# Nanobody variants against a DUF5615 protein

The target is a DUF5615 domain-containing protein from Alphaproteobacteria. The binding site combines a helical face with a loop near the N-terminus.

Target sequence: MPKAATKLYLFLDNNVPDSIGRYLQRQGHSVQRQRFYIPADSPDPVVAMTALQARRILITQDKDFNSQRFQQDRFATLSRISLSGASVTLLPALKEHLALIEFKWSHGLQTKALRMIAFVKVGNVRFKA

Starting nanobody: QVQLQESGGGLVQAGGSLRLSCAASGRISSNYFMGWYRQAPGKEREFVATIHSKDLTTYADSVKGRFTISRDNAKNTVYLQMNSLKPEDTAVYYCAAASASKLKSWRDWRSWSYWGQGTQVTVSS

Computed backbone of the complex, before any changes:
Amino acid sequence: MPKAATKLYLFLDNNVPDSIGRYLQRQGHSVQRQRFYIPADSPDPVVAMTALQARRILITQDKDFNSQRFQQDRFATLSRISLSGASVTLLPALKEHLALIEFKWSHGLQTKALRMIAFVKVGNVRFKA
Amino acid sequence: QVQLQESGGGLVQAGGSLRLSCAASGRISSNYFMGWYRQAPGKEREFVATIHSKDLTTYADSVKGRFTISRDNAKNTVYLQMNSLKPEDTAVYYCAAASASKLKSWRDWRSWSYWGQGTQVTVSS
Repeated sequence: MPKAATKLYLFLDNNVPDSIGRYLQRQGHSVQRQRFYIPADSPDPVVAMTALQARRILITQDKDFNSQRFQQDRFATLSRISLSGASVTLLPALKEHLALIEFKWSHGLQTKALRMIAFVKVGNVRFKA
Repeated sequence: QVQLQESGGGLVQAGGSLRLSCAASGRISSNYFMGWYRQAPGKEREFVATIHSKDLTTYADSVKGRFTISRDNAKNTVYLQMNSLKPEDTAVYYCAAASASKLKSWRDWRSWSYWGQGTQVTVSS
């Protein structure tokens, strides 16, 4: 099984399907799921801080993480992969773009970027500065 | 399909510089990776540097700070500027390309779709 080009350390919030976590583990990434570390119904600031303190990239479908609250102050260095689209499309969209996400992460490490924010859907991936 | 042509290899003394070019004929897609691998005798091809069509770059640890990958989209050409060359950099350097949707791992040479013929770089001590 080929290794991931760059190992990602990920924290999946509770609304991300388990199939995505299993896929990411098969690709060689480190996956933590919210429900094994904090309650499934934890408020968004607790979820974000847990991922940040674990030094992991938050994977989420929740658009509330797009608010400035989660991009400044204590959350300024929070990295995030935001998935959007119909439920059945989430895993295919991630598969389609995972190599570029890994590449962006590796680029960020080498350029000492503050964080990575990625938005992923079928046919499109973009990164916020 | 895509054809890749490397140029710019040669003999250079340690500490010197060399610039490799890789011209691509045809197109992979608007969303592609191009990169450089190298192979010394008796070794597998090893990752050197990769660039994405959005100008993101990543380097092997052994060349970071010494090598720079860049591209000229108008000429479909990717460059590798190699500074502070060491005898350990001696190898055949290969250009590779793949669309982002087909490339599973940009560090695994087996994942790439297209390859050039290679150009020899020899660094003398």

Residues are numbered sequentially along each chain, without an antibody numbering scheme. At the start, all three binder CDRs converge on target Phe103. CDR2 also follows the helix toward target His107 and Gln110, while CDR3 meets the loop at target Ala5.

All structures and binding outcomes here are computed, and none has been measured. Each variant is built on, and compared with, the working design, meaning the best so far.

## 1. R107Q

Binder Arg107, in CDR3, rests against target Ala5 and hydrogen-bonds to its backbone. Predicted binding under R107Q is severely impaired, and the substitution is dropped. The variant cannot be placed reliably on the target. Glutamine may be too short to hold the loop as arginine does.

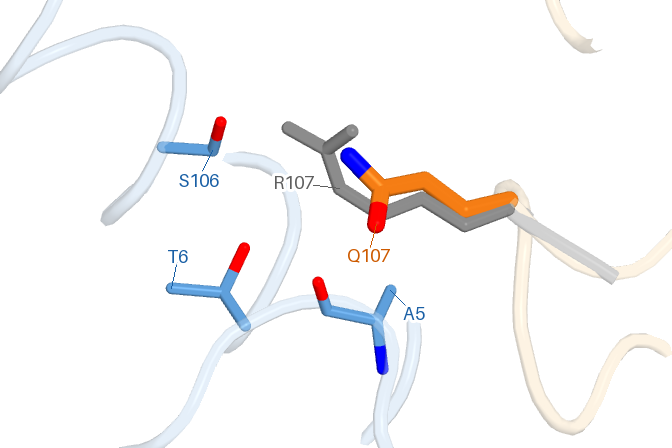
R107Q near target Ala5, Thr6 and Ser106, with the old side chain gray, the new one orange and target residues blue. Here and below, any dashes link polar atoms that lie close in one sampled model; the text goes by what most predictions agree on, which may be fewer bonds.

## 2. Y59H

Binder Tyr59, in CDR2, lies against target Gln110 and hydrogen-bonds to it through the binder's backbone. In the presence of Y59H, modelled binding appears essentially unaffected, so tyrosine stays. Histidine keeps the bond but loses the packing, and binder Thr58 loses contact with target Ser106. The tyrosine ring probably contributes little.

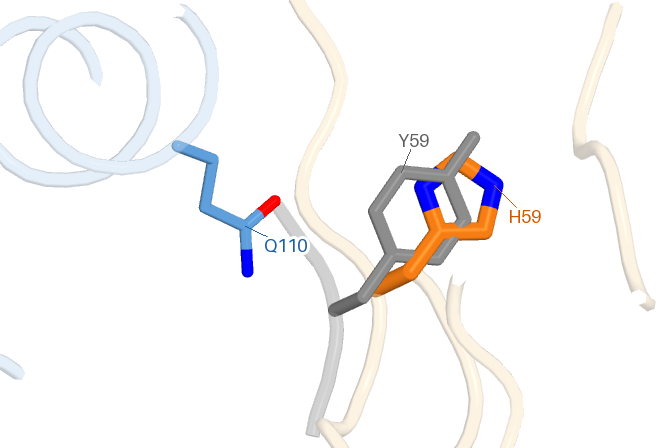
Y59H beside target Gln110.

## 3. S105N

Binder Ser105, in CDR3, only grazes target Lys3, Ala4 and Ala5. With S105N, predicted affinity increases relative to the working design, and the substitution is kept. Asparagine hydrogen-bonds to the backbone of target Lys3 and settles against Ala5. Its longer polar side chain plausibly spans a gap that serine leaves open.

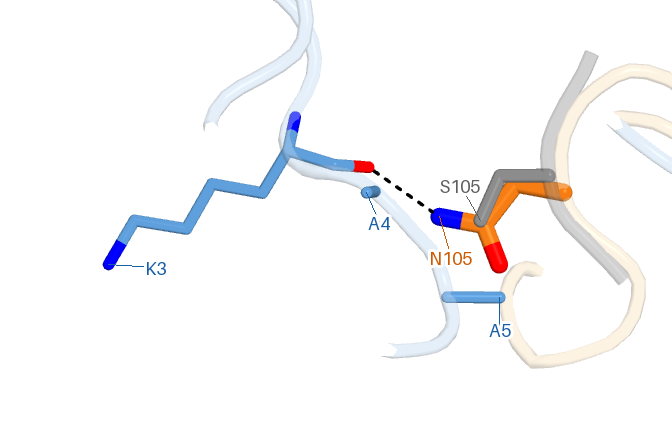
S105N beside target Lys3, Ala4 and Ala5.

## 4. K104W

Binder Lys104, in CDR3, makes glancing contact with target Lys95, Ala99 and Glu102. The K104W variant is predicted to bind far more weakly than the working design and is set aside. Tryptophan merely brushes target Pro2, Lys3 and Ala99. These faint contacts do not explain the loss, though removing a positive charge near target Glu102 may contribute.

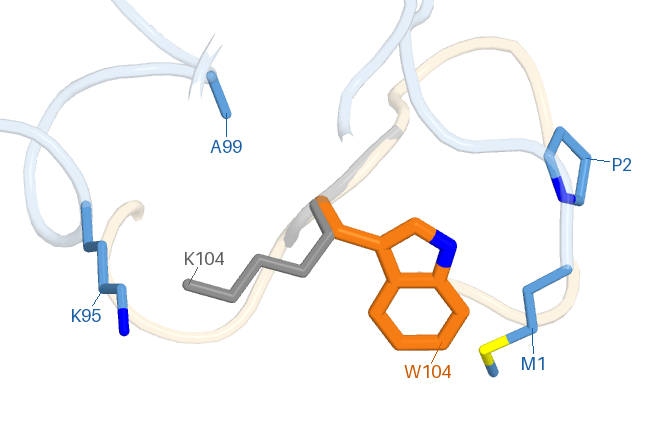
K104W with target Met1, Pro2, Lys95 and Ala99.

## 5. S101T and L103I

In the binder's CDR3, Ser101 has no persistent target contact and Leu103 skims target Ala99. Together, S101T and L103I give much tighter predicted binding, and both enter the working design.

Binder Thr101 now meets target Glu96, while binder Ile103 still only skims Ala99. Further along the loop, binder Trp106 gains packing against target Ala99 and a hydrogen bond to its backbone, and binder Arg107 gains a hydrogen bond to target Ser106. The new β-branched side chains may steady CDR3 in a shape that fits the helix, but neither can be credited alone.

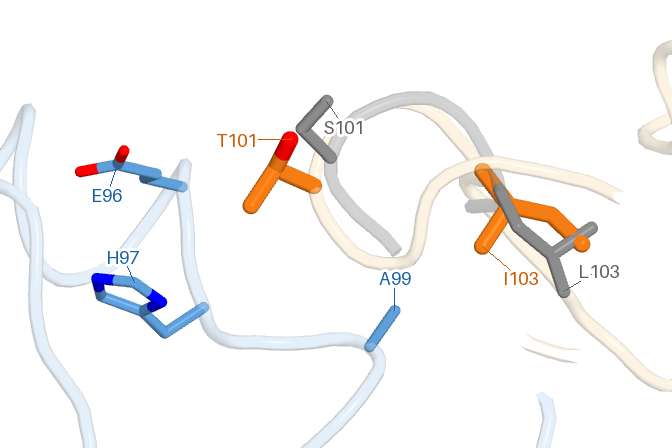
S101T and L103I near target Glu96, His97 and Ala99.

## 6. F33S

Binder Phe33, in CDR1, sits against target Leu100 and Phe103. With F33S, the binder is expected to bind far less tightly, so phenylalanine stays. No dependable bound arrangement emerges. Small, polar serine probably cannot cover this hydrophobic patch.

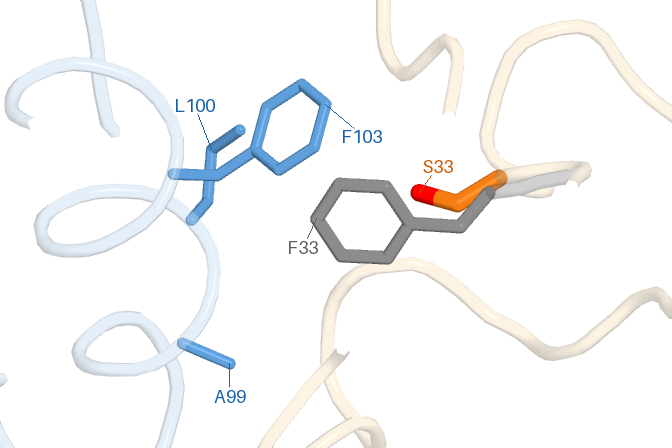
F33S laid onto the earlier design's pose, with target Ala99, Leu100 and Phe103.

## 7. T58L

In the working design, binder Thr58 of CDR2 contacts target Phe103. Predicted binding under T58L is roughly preserved, and threonine remains. Leucine additionally reaches target Ser106 and Gln110, while binder Arg107 loses its hydrogen bond to target Ser106. The cost of fitting a longer side chain may offset the extra packing.

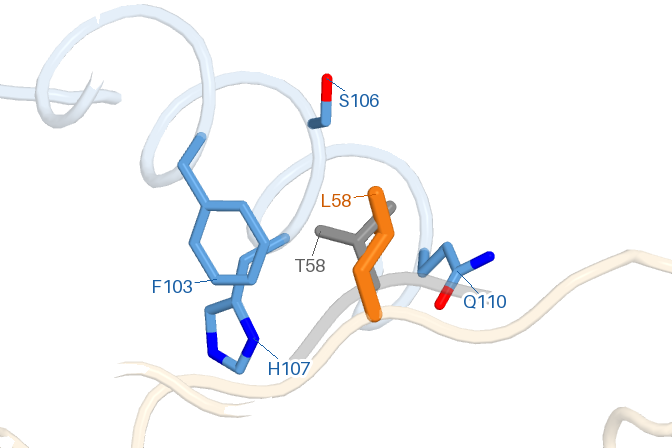
T58L among target Phe103, Ser106, His107 and Gln110.

## 8. F33Y

F33Y adds a hydroxyl to the binder ring that covers target Leu100 and Phe103. In its presence, modelled binding appears greatly diminished, and the variant is dropped. Tyrosine still meets target Phe103 but loses Leu100, and binder Thr101 parts from target Glu96. The patch seems to tolerate little added polarity or length.

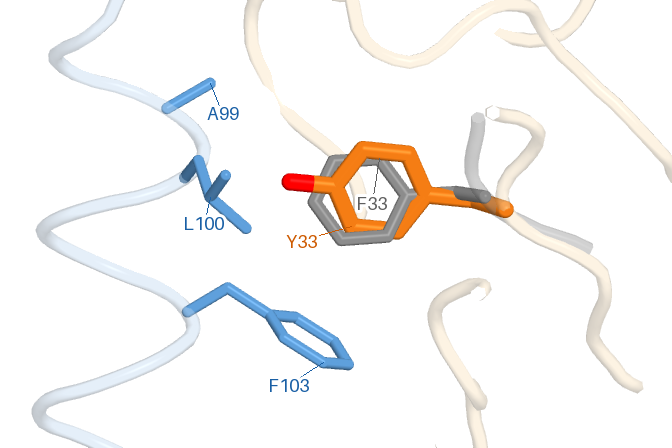
F33Y beside target Ala99, Leu100 and Phe103.

## 9. T101K and W106R

In CDR3, binder Thr101 touches target Glu96. Binder Trp106 nestles among target Ala5, Ala99, Glu102, Phe103 and Ser106, hydrogen-bonding to the Ala99 backbone. With T101K and W106R, predicted affinity falls far below that of the working design, and neither is kept. The binding geometry is uncertain. Replacing the broad indole with a flexible, charged group is a plausible cause, though lysine may also contribute.

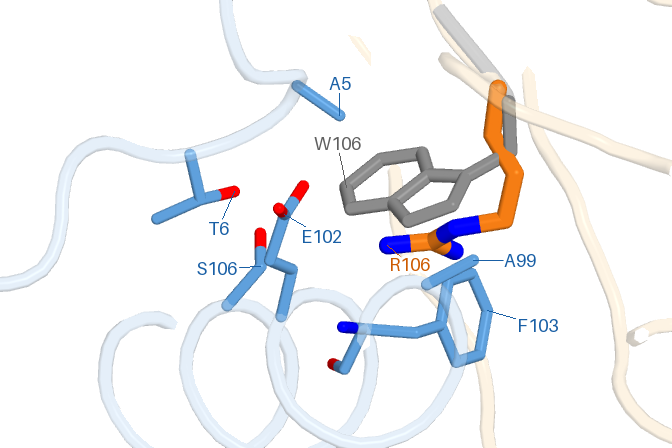
W106R laid onto the earlier design's pose, with target Ala5, Ala99, Glu102, Phe103 and Ser106.

## 10. L56G and T57V

In CDR2, binder Leu56 lies across target Phe103, Lys104 and His107, and the backbone of binder Thr57 hydrogen-bonds to that histidine. The variant carrying L56G and T57V is predicted to bind far more weakly and is discarded. Its contacts cannot be assigned with confidence. Glycine removes a hydrophobic side chain and may loosen the loop, but its effect cannot be separated from valine's.

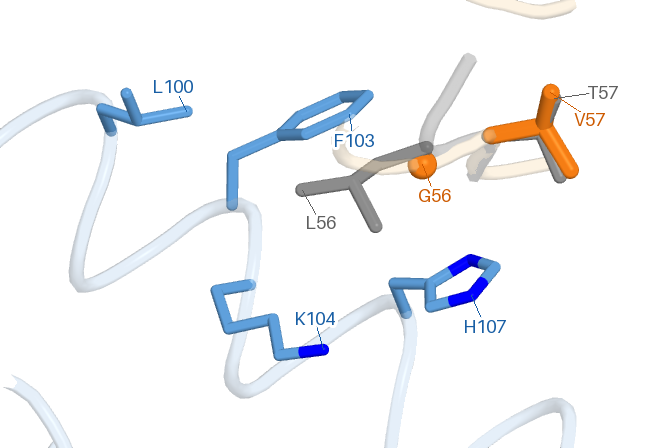
L56G and T57V laid onto the earlier design's pose, with target Leu100, Phe103, Lys104 and His107.

## 11. T58V

T58V swaps a hydroxyl for a methyl on binder Thr58, which adjoins target Phe103. The variant is computed to bind more tightly and becomes the working design. Valine contacts target Phe103, Ser106 and His107, although binder Arg107 loses its hydrogen bond to target Ser106. Leucine costs the same bond without a net gain, which suggests that compact shape matters alongside hydrophobicity.

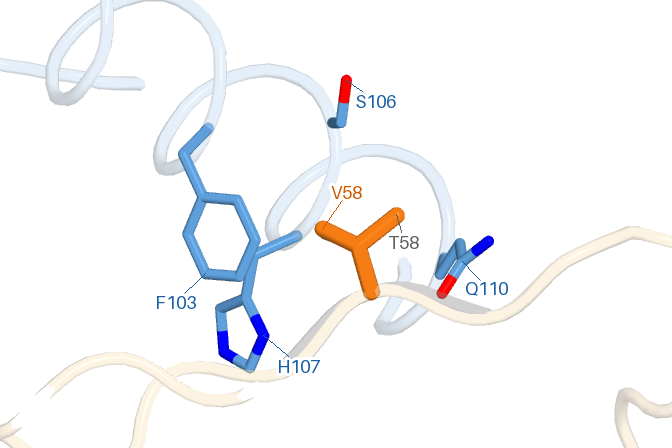
T58V among target Phe103, Ser106, His107 and Gln110.

## 12. T50W and W106I

Binder Thr50, in CDR2, touches target Phe103, while binder Trp106 bridges target Ala5 and the helix. With T50W and W106I, the binder is expected to bind far less tightly, and both are dropped. No convincing placement on the target emerges. Tryptophan may crowd position 50 and isoleucine may underfill position 106, but the pair leaves their shares unresolved.

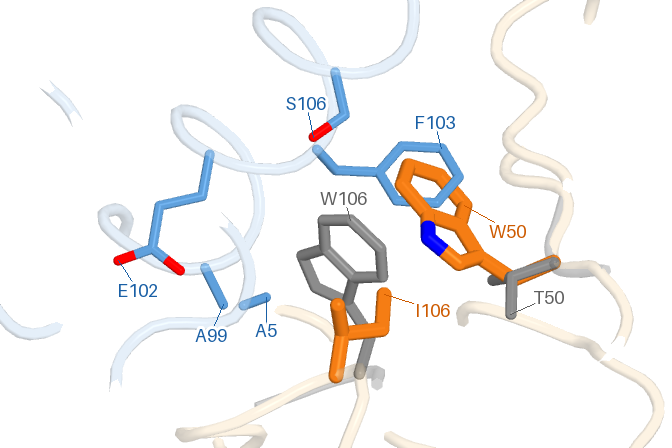
T50W and W106I laid onto the earlier design's pose, with target Ala5, Ala99, Glu102, Phe103 and Ser106.

## 13. W106M

This substitution changes only binder Trp106, which contacts target Ala5, Ala99, Glu102, Phe103 and Ser106. Predicted binding under W106M is impaired, so tryptophan stays. Methionine retains only the contact with target Phe103, and binder Arg107 loses its bond to the target Ala5 backbone. Hydrophobicity alone seems insufficient, as methionine lacks the indole's breadth and its hydrogen-bond donor.

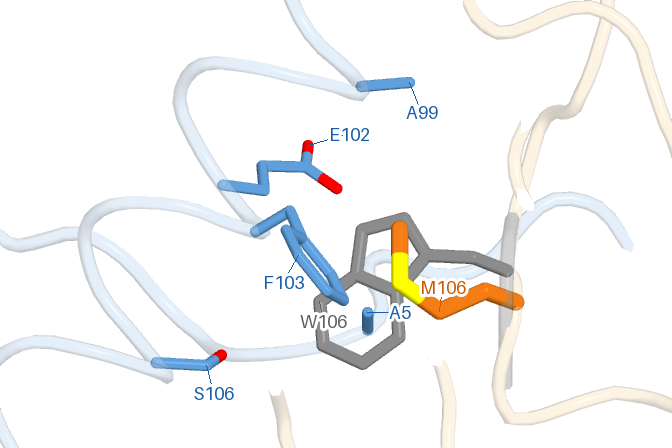
W106M among target Ala5, Ala99, Glu102, Phe103 and Ser106.

## 14. L56Y

Binder Leu56 rests on target Phe103, Lys104 and His107. In the presence of L56Y, modelled binding appears about the same, and leucine remains. Tyrosine keeps these partners and also reaches target Phe127. The position apparently has room for a ring, though leucine already seems to supply the useful packing.

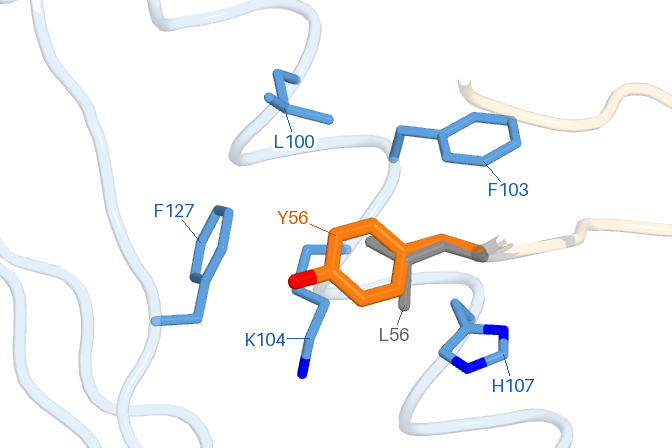
L56Y with target Leu100, Phe103, Lys104, His107 and Phe127.

## 15. N105P and R107S

Binder Asn105 and Arg107 both lean on target Ala5, and the arginine hydrogen-bonds to its backbone. The asparagine's earlier bond to target Lys3 is no longer evident in the working design. With N105P and R107S, predicted affinity decreases sharply, and the pair is dropped.

Neither new residue holds a steady target contact. Hydrogen bonds from binder Lys64 and Trp106 to the backbones of target Gln110 and Ala99, respectively, also disappear. Releasing the target's loop may unsettle the wider interface, through either substitution or both.

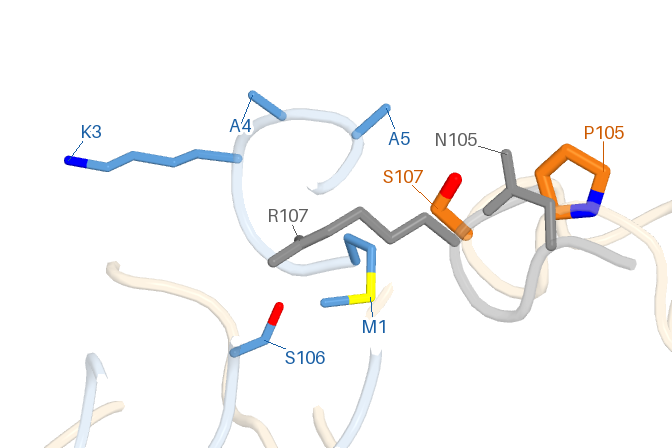
N105P and R107S near target Met1, Lys3, Ala4, Ala5 and Ser106.

## 16. V58A

Binder Val58 fits against target Phe103, Ser106 and His107. The V58A variant is predicted to bind far more weakly than the working design, so valine stays. Alanine reaches only target Phe103, and binder framework residue Lys64 loses its bond to the target Gln110 backbone. A lone methyl is probably too small to fill the space.

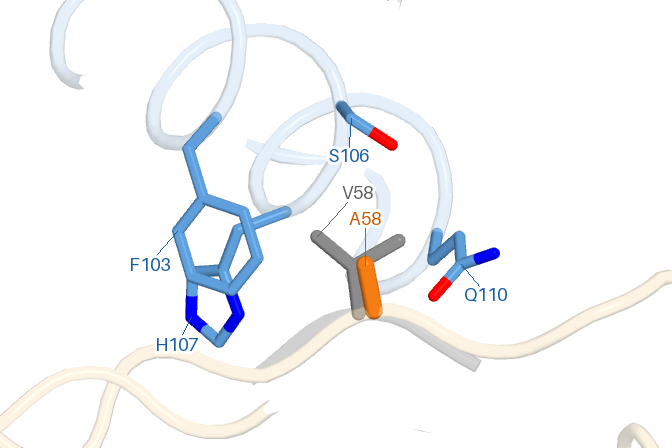
V58A among target Phe103, Ser106, His107 and Gln110.

## 17. I51L

Binder Ile51, in CDR2, has only marginal contact with target Phe103. With I51L, the binder is computed to bind much like the working design, and isoleucine remains. Leucine is equally peripheral, which probably explains why this conservative substitution matters little.

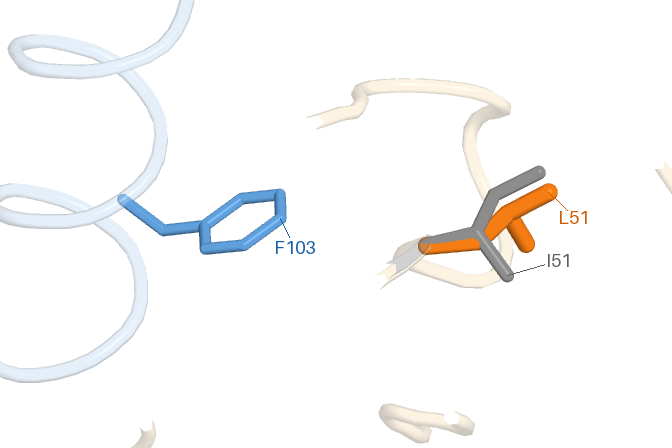
I51L near target Phe103.

## Resulting design

The best design overall carries S101T, L103I, S105N and T58V. It is predicted to bind far more strongly than the starting nanobody, with a confidently modelled interface.

Final sequence: QVQLQESGGGLVQAGGSLRLSCAASGRISSNYFMGWYRQAPGKEREFVATIHSKDLTVYADSVKGRFTISRDNAKNTVYLQMNSLKPEDTAVYYCAAASATKIKNWRDWRSWSYWGQGTQVTVSS

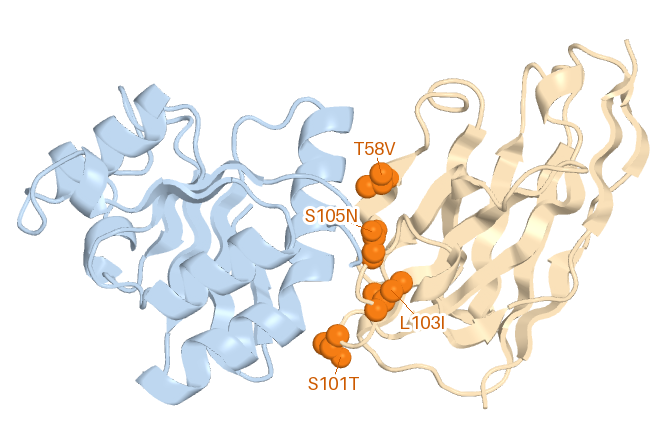
The whole final complex, with the target pale blue, the binder pale orange and side chains that differ from the start as orange spheres.

## What this target wants from a binder

The predictions favor close, largely nonpolar packing around target Phe103, supplied by binder Phe33, Thr50, His52, Leu56, Val58 and Trp106. On the binder, position 33 prefers phenylalanine to serine or tyrosine, and position 58 prefers compact valine. Position 106 favors tryptophan, which combines broad packing with a hydrogen bond to the target backbone. Position 56 accepts leucine or tyrosine, and positions 51 and 59 tolerate the substitutions tried.

Around this core, the predictions favor binder Asn105 and Arg107 against the target's N-terminal loop, and binder Thr101 and Ile103 as a pair. At the other end, the CDR2 backbone hydrogen-bonds to target His107 and Gln110, with binder Lys64 also holding Gln110.

The predictions argue against shrinking the binder's core side chains, adding a hydroxyl at 33, replacing Arg107 with glutamine or putting tryptophan at 104. Extra bulk at 56 or 58 adds contact with the target but brings no predicted gain.